The target is adenosylmethionine decarboxylase from Gammaproteobacteria: MSSMGRHLIIECRGGQARLSERELETLLVAAAEGGGATILRTFFHSFGLGKGITGVVLLAESHITVHTWPECDYAAFDLFMCGDSRPEKAAEIITTACPDAVTSIRIISRERPEGVQENALRSCFSADASMNEEQPIGSPR

The starting design is a 76-residue minibinder: MKIFILLLGLKGKPRPTTITFDPSDPDLIDFVISLVEDLAAANPGFSDDEQDRLLEQVKRSIESDDDDAYLEIRLQ

Computed backbone of the complex, before any changes:
């Protein structure tokens, strides 16, 4: 069985929203490593005292992003990890980092083009996988 | 598209964790079970029996015939 990957949309209301830039970077690096991913680069930007932080951790397996609103006690993470990585472990690390946080995880699978020849038909799939087929009867157009 | 909402009240965490996914996707079922297991194991208040009971309850709830199931689990 193979999937293209999973998106985990993680909402935290609590302590993750108040982490410093350094603490957020440490947290997301730990999450990526705990999930078995390979870190390529990190980029974080602070908007100033009390105004939040935006950041990205680029992975060989895709990425983790974050945006915080400390004034709303809110942090939003997007976790996209592919291949043999373990995004469930990364999500556990992020959501348990601050015990007082109300946390939410939405899990969305990427498309799986099963039943299609890998060579020629793959190039035909680029745009229409989400098209209005009544059921994915194995023949996307 | 189906939506399953699982609300977990974990010992030692004063606030719950909500997990939302499409239960008709078979790969997500195993993934969610692994996620719940990791969350419970990261919580020092859970005994092995409580973890097993939680996982079994989650599995049964996911396998039910309800199209839009909601499950609230609080461990006291």
């Amino acid at each position: 069985m193979s999937s293209m990957g999973r998106h985990l949309i993680i909402e935290c209301r609590g302590g993750q929203a108040r982490l410093s830039e350094r603490e957020l970077e440490t947290l997301l690096v730990a999450a990526a490593e705990g999930g078995g991913a390979t870190i390529l680069r990190t980029f974080f930007h602070s908007f100033g005292l009390g105004k939040g932080i935006t950041g990205v951790v680029l992975l060989a397996e895709s990425h983790i992003t974050v945006h915080t609103w400390p004034e709303c006690d809110y942090a939003a993470f997007d976790l996209f990890m592919c291949g043999d990585s373990r995004p469930e472990k990364a999500a556990e690390i992020i959501t348990t980092a601050c015990p007082d946080a109300v946390t939410s995880i939405r899990i969305i699978s990427r498309e799986r083009p099963e039943g299609v020849q890998e060579n020629a038909l793959r190039s035909c799939f680029s745009a229409d996988a989400s098209m209005n087929e009544e059921q994915p009867i194995g023949s996307p157009r | 598209m189906k939506i399953f909402i699982l609300l977990l009240g974990l010992k030692g965490k004063p606030r719950p964790t909500t997990i939302t996914f499409d239960p008709s996707d078979p790969d997500l079922i195993d993934f969610v079970i692994s996620l719940v297991e990791d969350l419970a194991a990261a919580n020092p208040g859970f005994s092995d029996d409580e973890q097993d009971r939680l996982l079994e309850q989650v599995k049964r709830s996911i396998e039910s015939d309800d199209d839009d199931a909601y499950l609230e689990i609080r461990l006291q």

The site centers on the target strand from Val102 to Ile108, which pairs with the binder's second strand. The binder's first helix lies across target Arg6, Leu8 and the helix bearing Glu88 and Glu92, while a binder loop reaches target Ser109 and Arg112. All structures and binding effects here are computed estimates, still to be checked by experiment. Each design makes substitutions in the running best, initially the starting binder, and is compared with it.

Problem: Do proline 16 to tryptophan and threonine 17 to asparagine make this binder stickier to the target?

Solution: No, it is predicted to be less sticky. Both original strand residues hydrogen-bond to target Thr103, Pro16 through its backbone. The variant cannot be placed reliably, and neither substitution can be blamed alone.

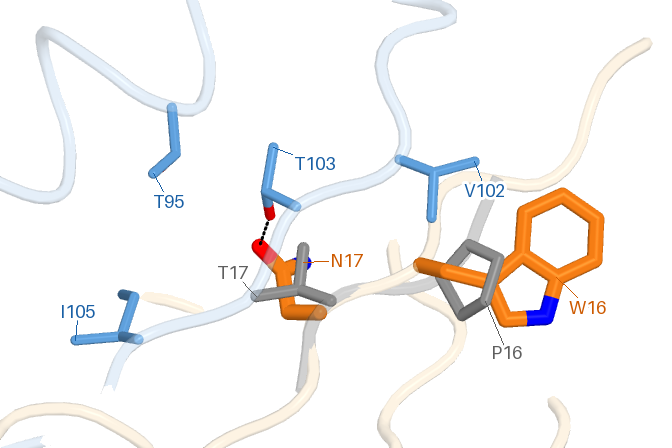
Proline 16 to tryptophan and threonine 17 to asparagine near target Val102 and Thr103, with old side chains gray, new ones orange and target residues blue. Throughout, dashed lines are the polar contacts of just the one model drawn; only those that persist from model to model count as bonds in the text.

Problem: Is binding lost with phenylalanine 21 to valine and leucine 28 to phenylalanine?

Solution: Yes, predicted binding declines sharply. Strand residue Phe21 and helix residue Leu28 both graze target Ile107, and Leu28 also brushes target Arg6 and Ser109. Shrinking one while enlarging the other may spoil their packing, but the variant's position is uncertain.

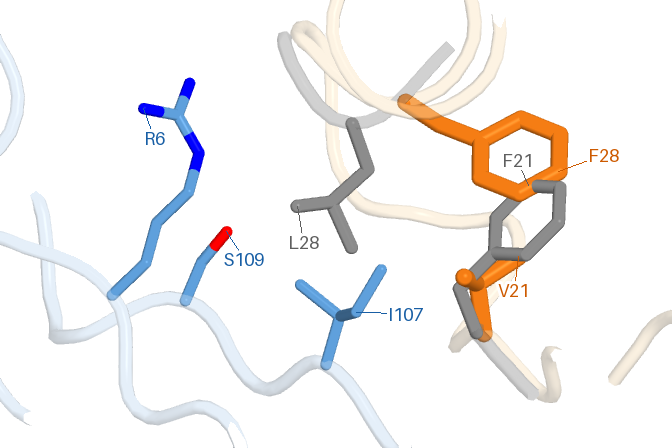
Phenylalanine 21 to valine and leucine 28 to phenylalanine, overlaid on the earlier pose by target Arg6, Ile107 and Ser109.

Problem: Sort proline 26 to glutamate into one of three bins: stronger binder, weaker binder, or no change.

Solution: No change is predicted. Neither side chain keeps a lasting hold on the target from this spot in the first helix, so the added charge apparently finds no partner.

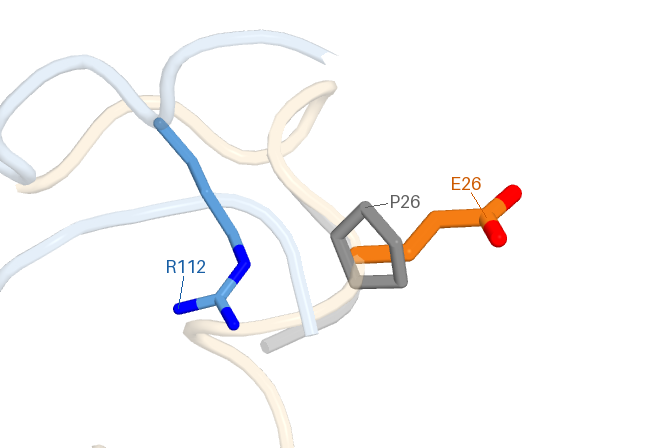
Proline 26 to glutamate, with target Arg112.

Problem: What's the likely effect of arginine 15 to glutamine with leucine 28 to phenylalanine?

Solution: Likely a loss in predicted binding. Strand residue Arg15 rests against target Asp100, Ala101 and Val102, but the variant has no dependable placement. Phe28 has now featured in two setbacks, which makes its bulk suspect, although it is never tested alone.

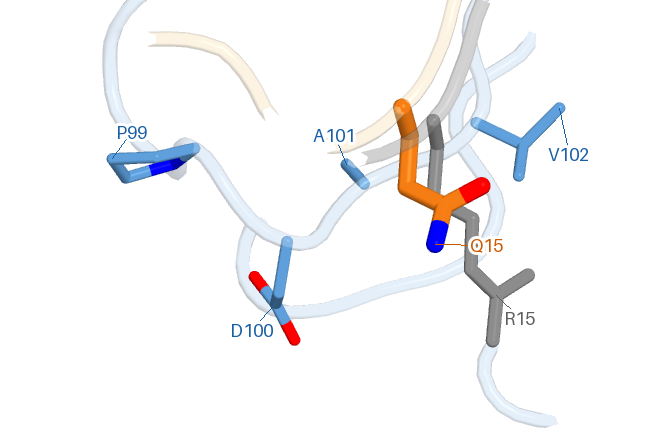
Arginine 15 to glutamine near target Asp100, Ala101 and Val102.

Problem: Pick the right word for predicted binding with proline 16 to phenylalanine: stronger or weaker?

Solution: Neither; about equal. Phe16 retains backbone bonding to target Thr103 and settles against target Val102, while binder Thr17 gains target Ile105. Binder Arg15 leaves target residues 100 to 102, so gains and losses may cancel.

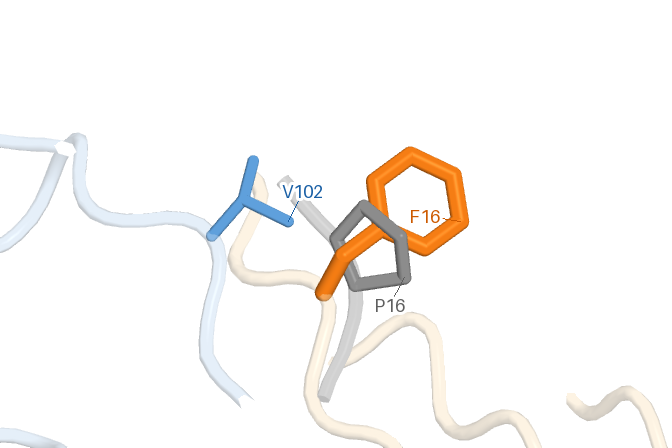
Proline 16 to phenylalanine beside target Val102.

Problem: Does aspartate 25 to leucine make this binder stickier?

Solution: No, it is predicted to be far less sticky. Loop residue Asp25 forms a hydrogen bond with target Ser109 and a salt bridge with target Arg112. Leucine's hydrocarbon side chain can supply neither, which plausibly explains why no convincing complex emerges.

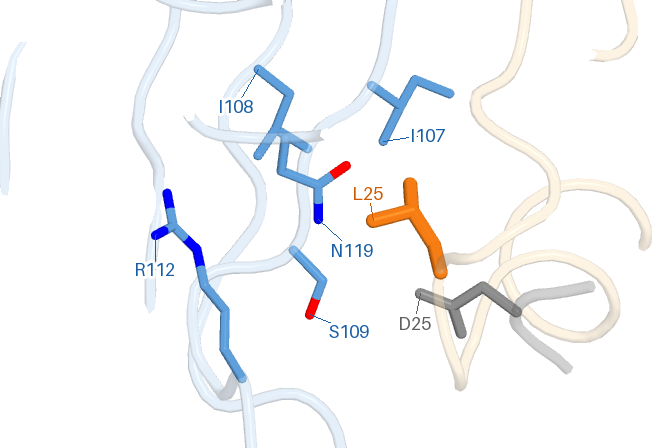
Aspartate 25 to leucine near target Ser109 and Arg112.

Problem: Is binding lost with phenylalanine 21 to asparagine and aspartate 25 to glutamate?

Solution: Yes, predicted binding declines steeply. Asparagine puts a polar group where Phe21 skims hydrophobic target Ile107. Glutamate preserves the charge that meets target Arg112 but lengthens its reach. Either could be responsible, and the new pose is too uncertain to tell.

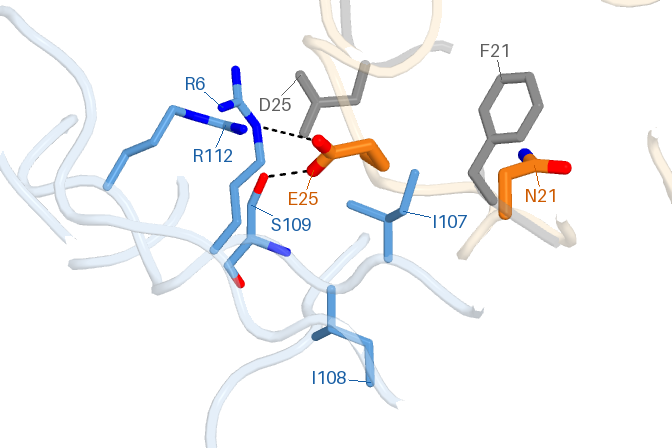
Phenylalanine 21 to asparagine and aspartate 25 to glutamate near target Ile107, Ser109 and Arg112.

Problem: Sort aspartate 38 to threonine: stronger binder, weaker binder, or no change.

Solution: A stronger binder is predicted. On the binder helix, Asp38 holds a negative charge near the equally negative target Glu88. Neutral threonine probably relieves that repulsion, and it nestles against target Glu88, Lys89 and Glu92. This design becomes the running best.

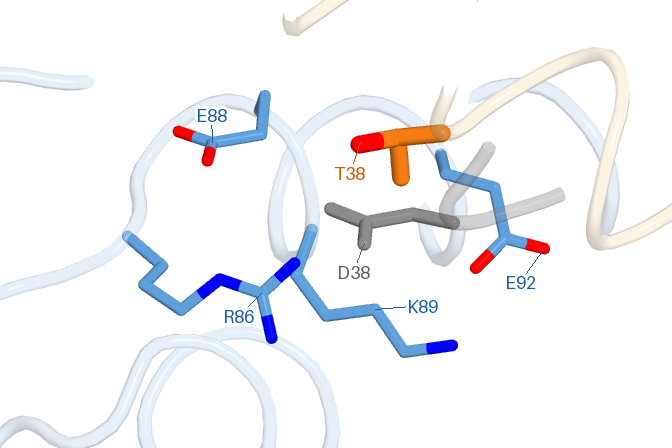
Aspartate 38 to threonine beside target Glu88, Lys89 and Glu92.

Problem: What's the likely effect of threonine 38 to methionine?

Solution: Likely a loss in predicted binding. Methionine touches the same target residues, but binder Ser34 loses a hydrogen bond to target Glu88. Neutrality alone seems insufficient; a compact polar side chain may suit this charged surface better than a long, greasy one. Thr38 stays.

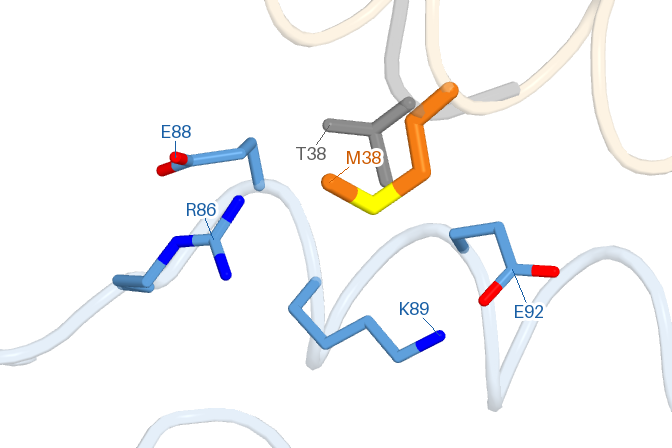
Threonine 38 to methionine beside target Glu88, Lys89 and Glu92.

Problem: Pick the word for predicted binding with leucine 75 to lysine: stronger or weaker?

Solution: Neither; about equal. This position near the binder's end stays off the interface with either residue. Binder Pro16 picks up contact with target Val102, to no evident benefit.

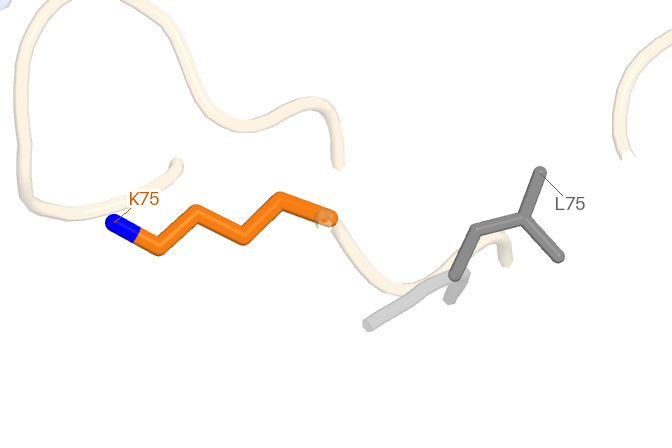
Leucine 75 to lysine, with the old binder overlaid on the new pose and no target residue close enough to draw.

Problem: Does proline 16 to arginine make this binder stickier?

Solution: No, it is predicted to be about equally sticky. Where Pro16 now only grazes target Thr103, arginine bonds to it through the backbone and leans on target Val102. Binder Arg15 trades target residues 100 to 102 for Thr96, perhaps offsetting that gain.

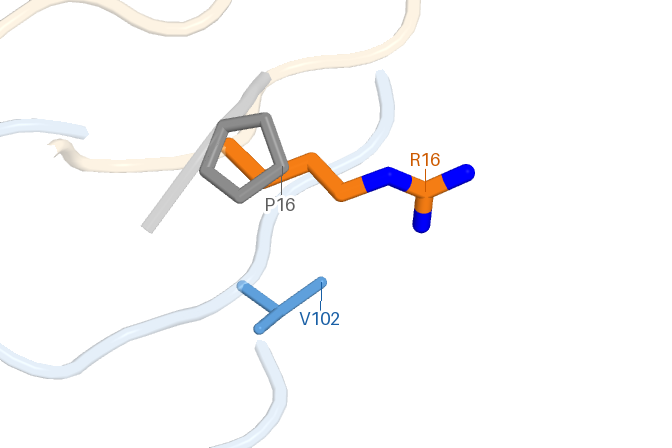
Proline 16 to arginine beside target Val102.

Problem: Is binding lost with aspartate 25 to glutamate and phenylalanine 31 to methionine?

Solution: Yes, predicted binding declines. Glu25 merely brushes target Ser109, where aspartate makes a hydrogen bond. On the helix, Met31 keeps target Arg6, Pro87 and Ile107 but gives up the ring's contacts with Leu8 and Glu88. Binder Thr20 also loses target Arg106. Closer packing by binder Leu28 apparently cannot compensate, and the blame remains undivided.

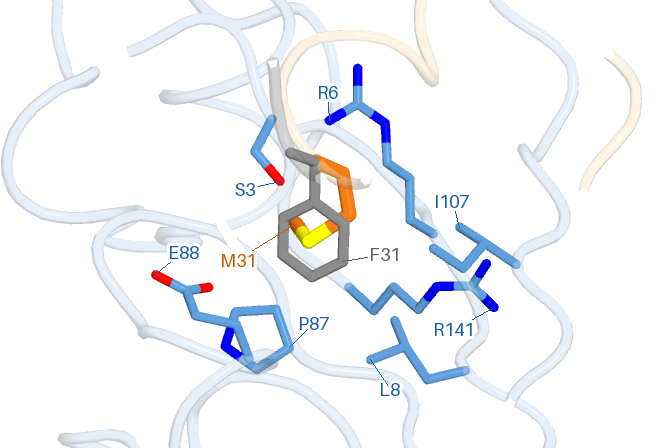
Phenylalanine 31 to methionine among target Arg6, Leu8, Pro87, Glu88 and Ile107.

Problem: Sort proline 14 to arginine with leucine 28 to glutamine: stronger binder, weaker binder, or no change.

Solution: A stronger binder is predicted. Loop residue 14 loosens its contact with target Pro99. Position 28 moves from target Arg6 to lie against Ile107 and hydrogen-bond to Ser109, and binder Phe21 closes onto target Ile107. Glutamine's nonpolar stem and polar tip seem suited to this boundary, but its contribution is not isolated. Both substitutions join the running best.

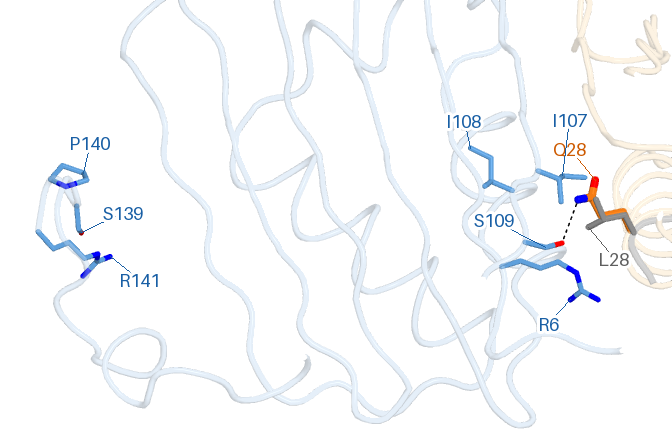
Leucine 28 to glutamine near target Arg6, Ile107 and Ser109.

Problem: What's the likely effect of serine 34 to aspartate?

Solution: Likely a gain in predicted binding. The contacts do not explain it: this helix position loses its hydrogen bond to target Glu88, and binder Thr17 parts from target Ile105 as the binder repositions. Asp34 is carried forward.

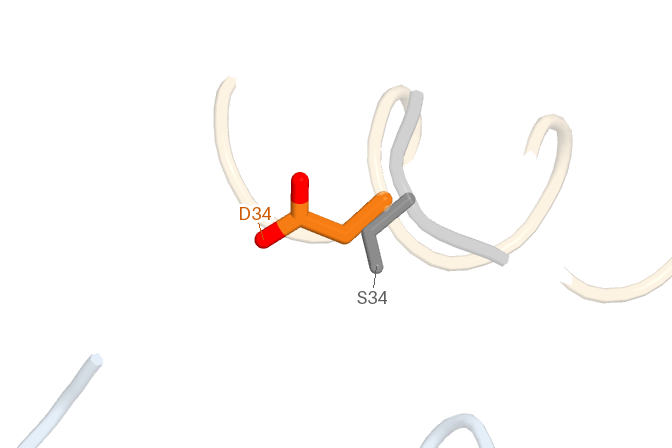
Serine 34 to aspartate, with the old binder overlaid on the new pose and no target residue close enough to draw.

Problem: Pick the word for predicted binding with lysine 11 to serine: stronger or weaker?

Solution: Weaker, by a wide margin. Neither loop residue engages the target consistently, although the binder moves and its Thr17 regains target Ile105. The contacts leave the drop unexplained; an effect on the loop's shape is one possibility.

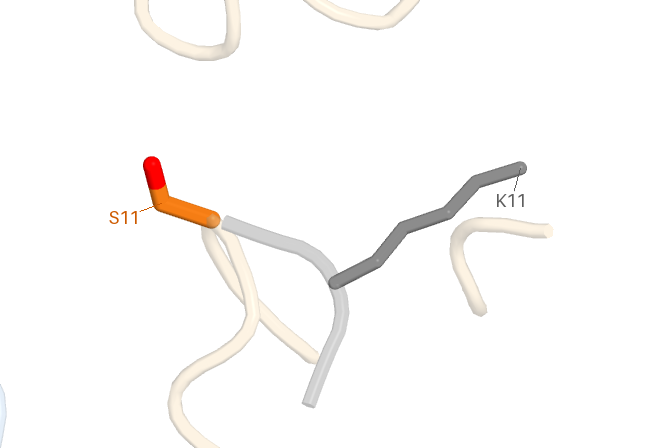
Lysine 11 to serine, with the old binder overlaid on the new pose and no target residue close enough to draw.

Problem: Does proline 16 to arginine make the present running best stickier?

Solution: No, it is predicted to be less sticky. Here Pro16 already has both the backbone bond to target Thr103 and contact with target Val102. Arginine keeps only the bond, and the binder shifts, bringing its Arg15 against target Thr96 and Pro99. A previously neutral substitution may now have more to lose.

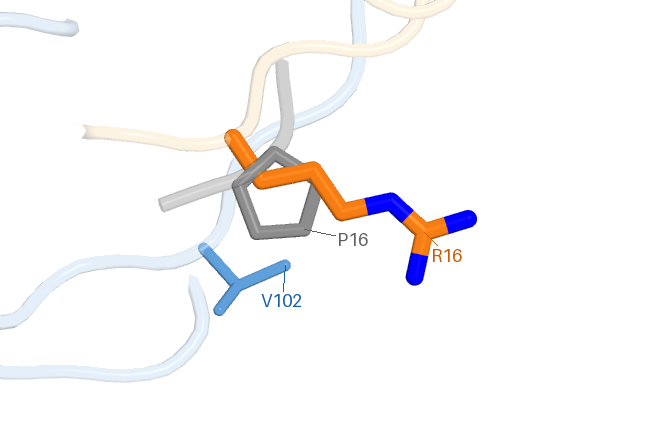
Proline 16 to arginine, with target Val102.

Problem: Is binding lost with aspartate 27 to glycine?

Solution: Yes, predicted binding declines. Near the start of the helix, Asp27 lightly touches target Ser2, Arg6 and Arg112. Glycine only skims Arg6, and the pose changes. Losing a negative charge near arginines, or loosening the helix, could be the cost.

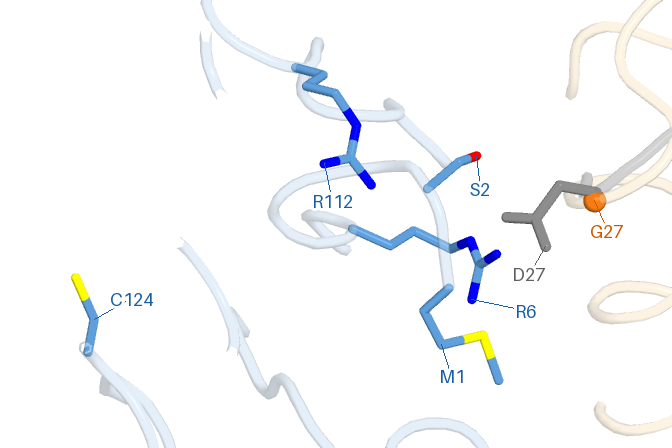
Aspartate 27 to glycine near target Ser2, Arg6 and Arg112.

Problem: Sort phenylalanine 31 to alanine: stronger binder, weaker binder, or no change.

Solution: A weaker binder is predicted. Alanine retains target Arg6 and Ile107 but no longer reaches Leu8, Pro87 or Glu88. The binder resettles, with its Val32 against target Ile107 and its Asp34 in a salt bridge with target Arg6, yet these apparently cannot replace the ring's broad packing.

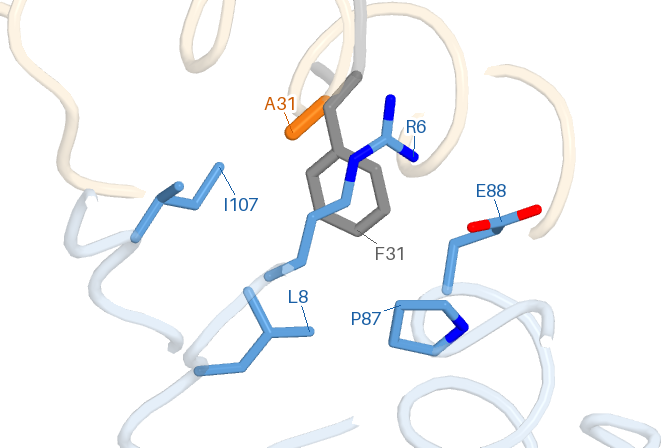
Phenylalanine 31 to alanine among target Arg6, Leu8, Pro87, Glu88 and Ile107.

Problem: What's the likely effect of aspartate 27 to glutamate?

Solution: Likely a loss in predicted binding. The longer side chain gains a salt bridge with target Arg6 and contact with target Ser3, but the binder shifts. Since glycine also falls short, aspartate's length may matter alongside its charge.

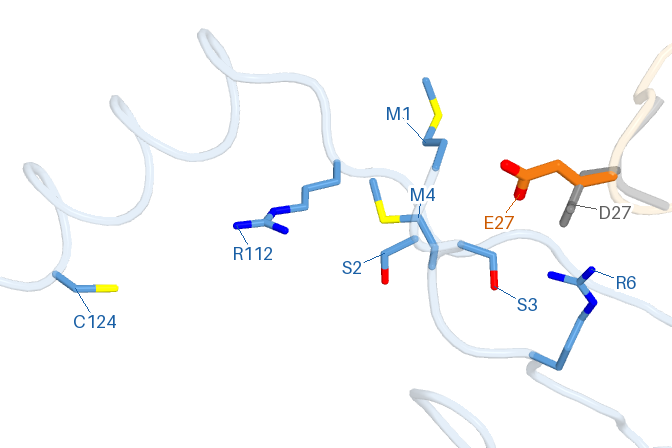
Aspartate 27 to glutamate near target Ser3, Arg6 and Arg112.

The best design overall combines proline 14 to arginine, leucine 28 to glutamine, serine 34 to aspartate and aspartate 38 to threonine. It is predicted to bind far better than the start, with a confidently modelled interface: MKIFILLLGLKGKRRPTTITFDPSDPDQIDFVIDLVETLAAANPGFSDDEQDRLLEQVKRSIESDDDDAYLEIRLQ

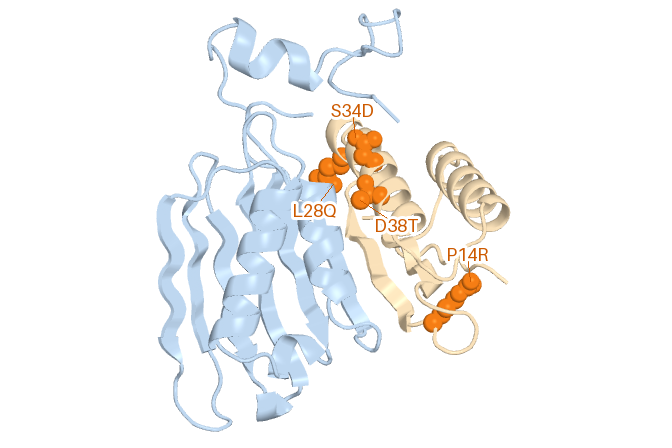
The final complex, with the target pale blue, the binder pale orange and side chains that differ from the start as orange spheres.

The predictions favor a binder whose Pro16, Thr18 and Thr20 pair through the backbone with target Thr103, Ile105 and Ile107. Around that strand, they favor an aromatic ring at binder position 31 spanning target Leu8, Pro87 and Ile107, a short acid at 25 facing target Ser109 and Arg112, and a small neutral polar residue at 38 against the target's charged helix, which binder Leu35, Leu39 and Ala42 also cover. Phe21 and Gln28 appear to suit the area around target Ile107, though neither is tested alone. The models also prefer binder Lys11, Asp27 and Asp34, for less clear reasons. They disfavor an acid or methionine at 38, leucine at 25, a smaller residue at 31, and glycine or glutamate at 27, and they show no benefit from enlarging position 16.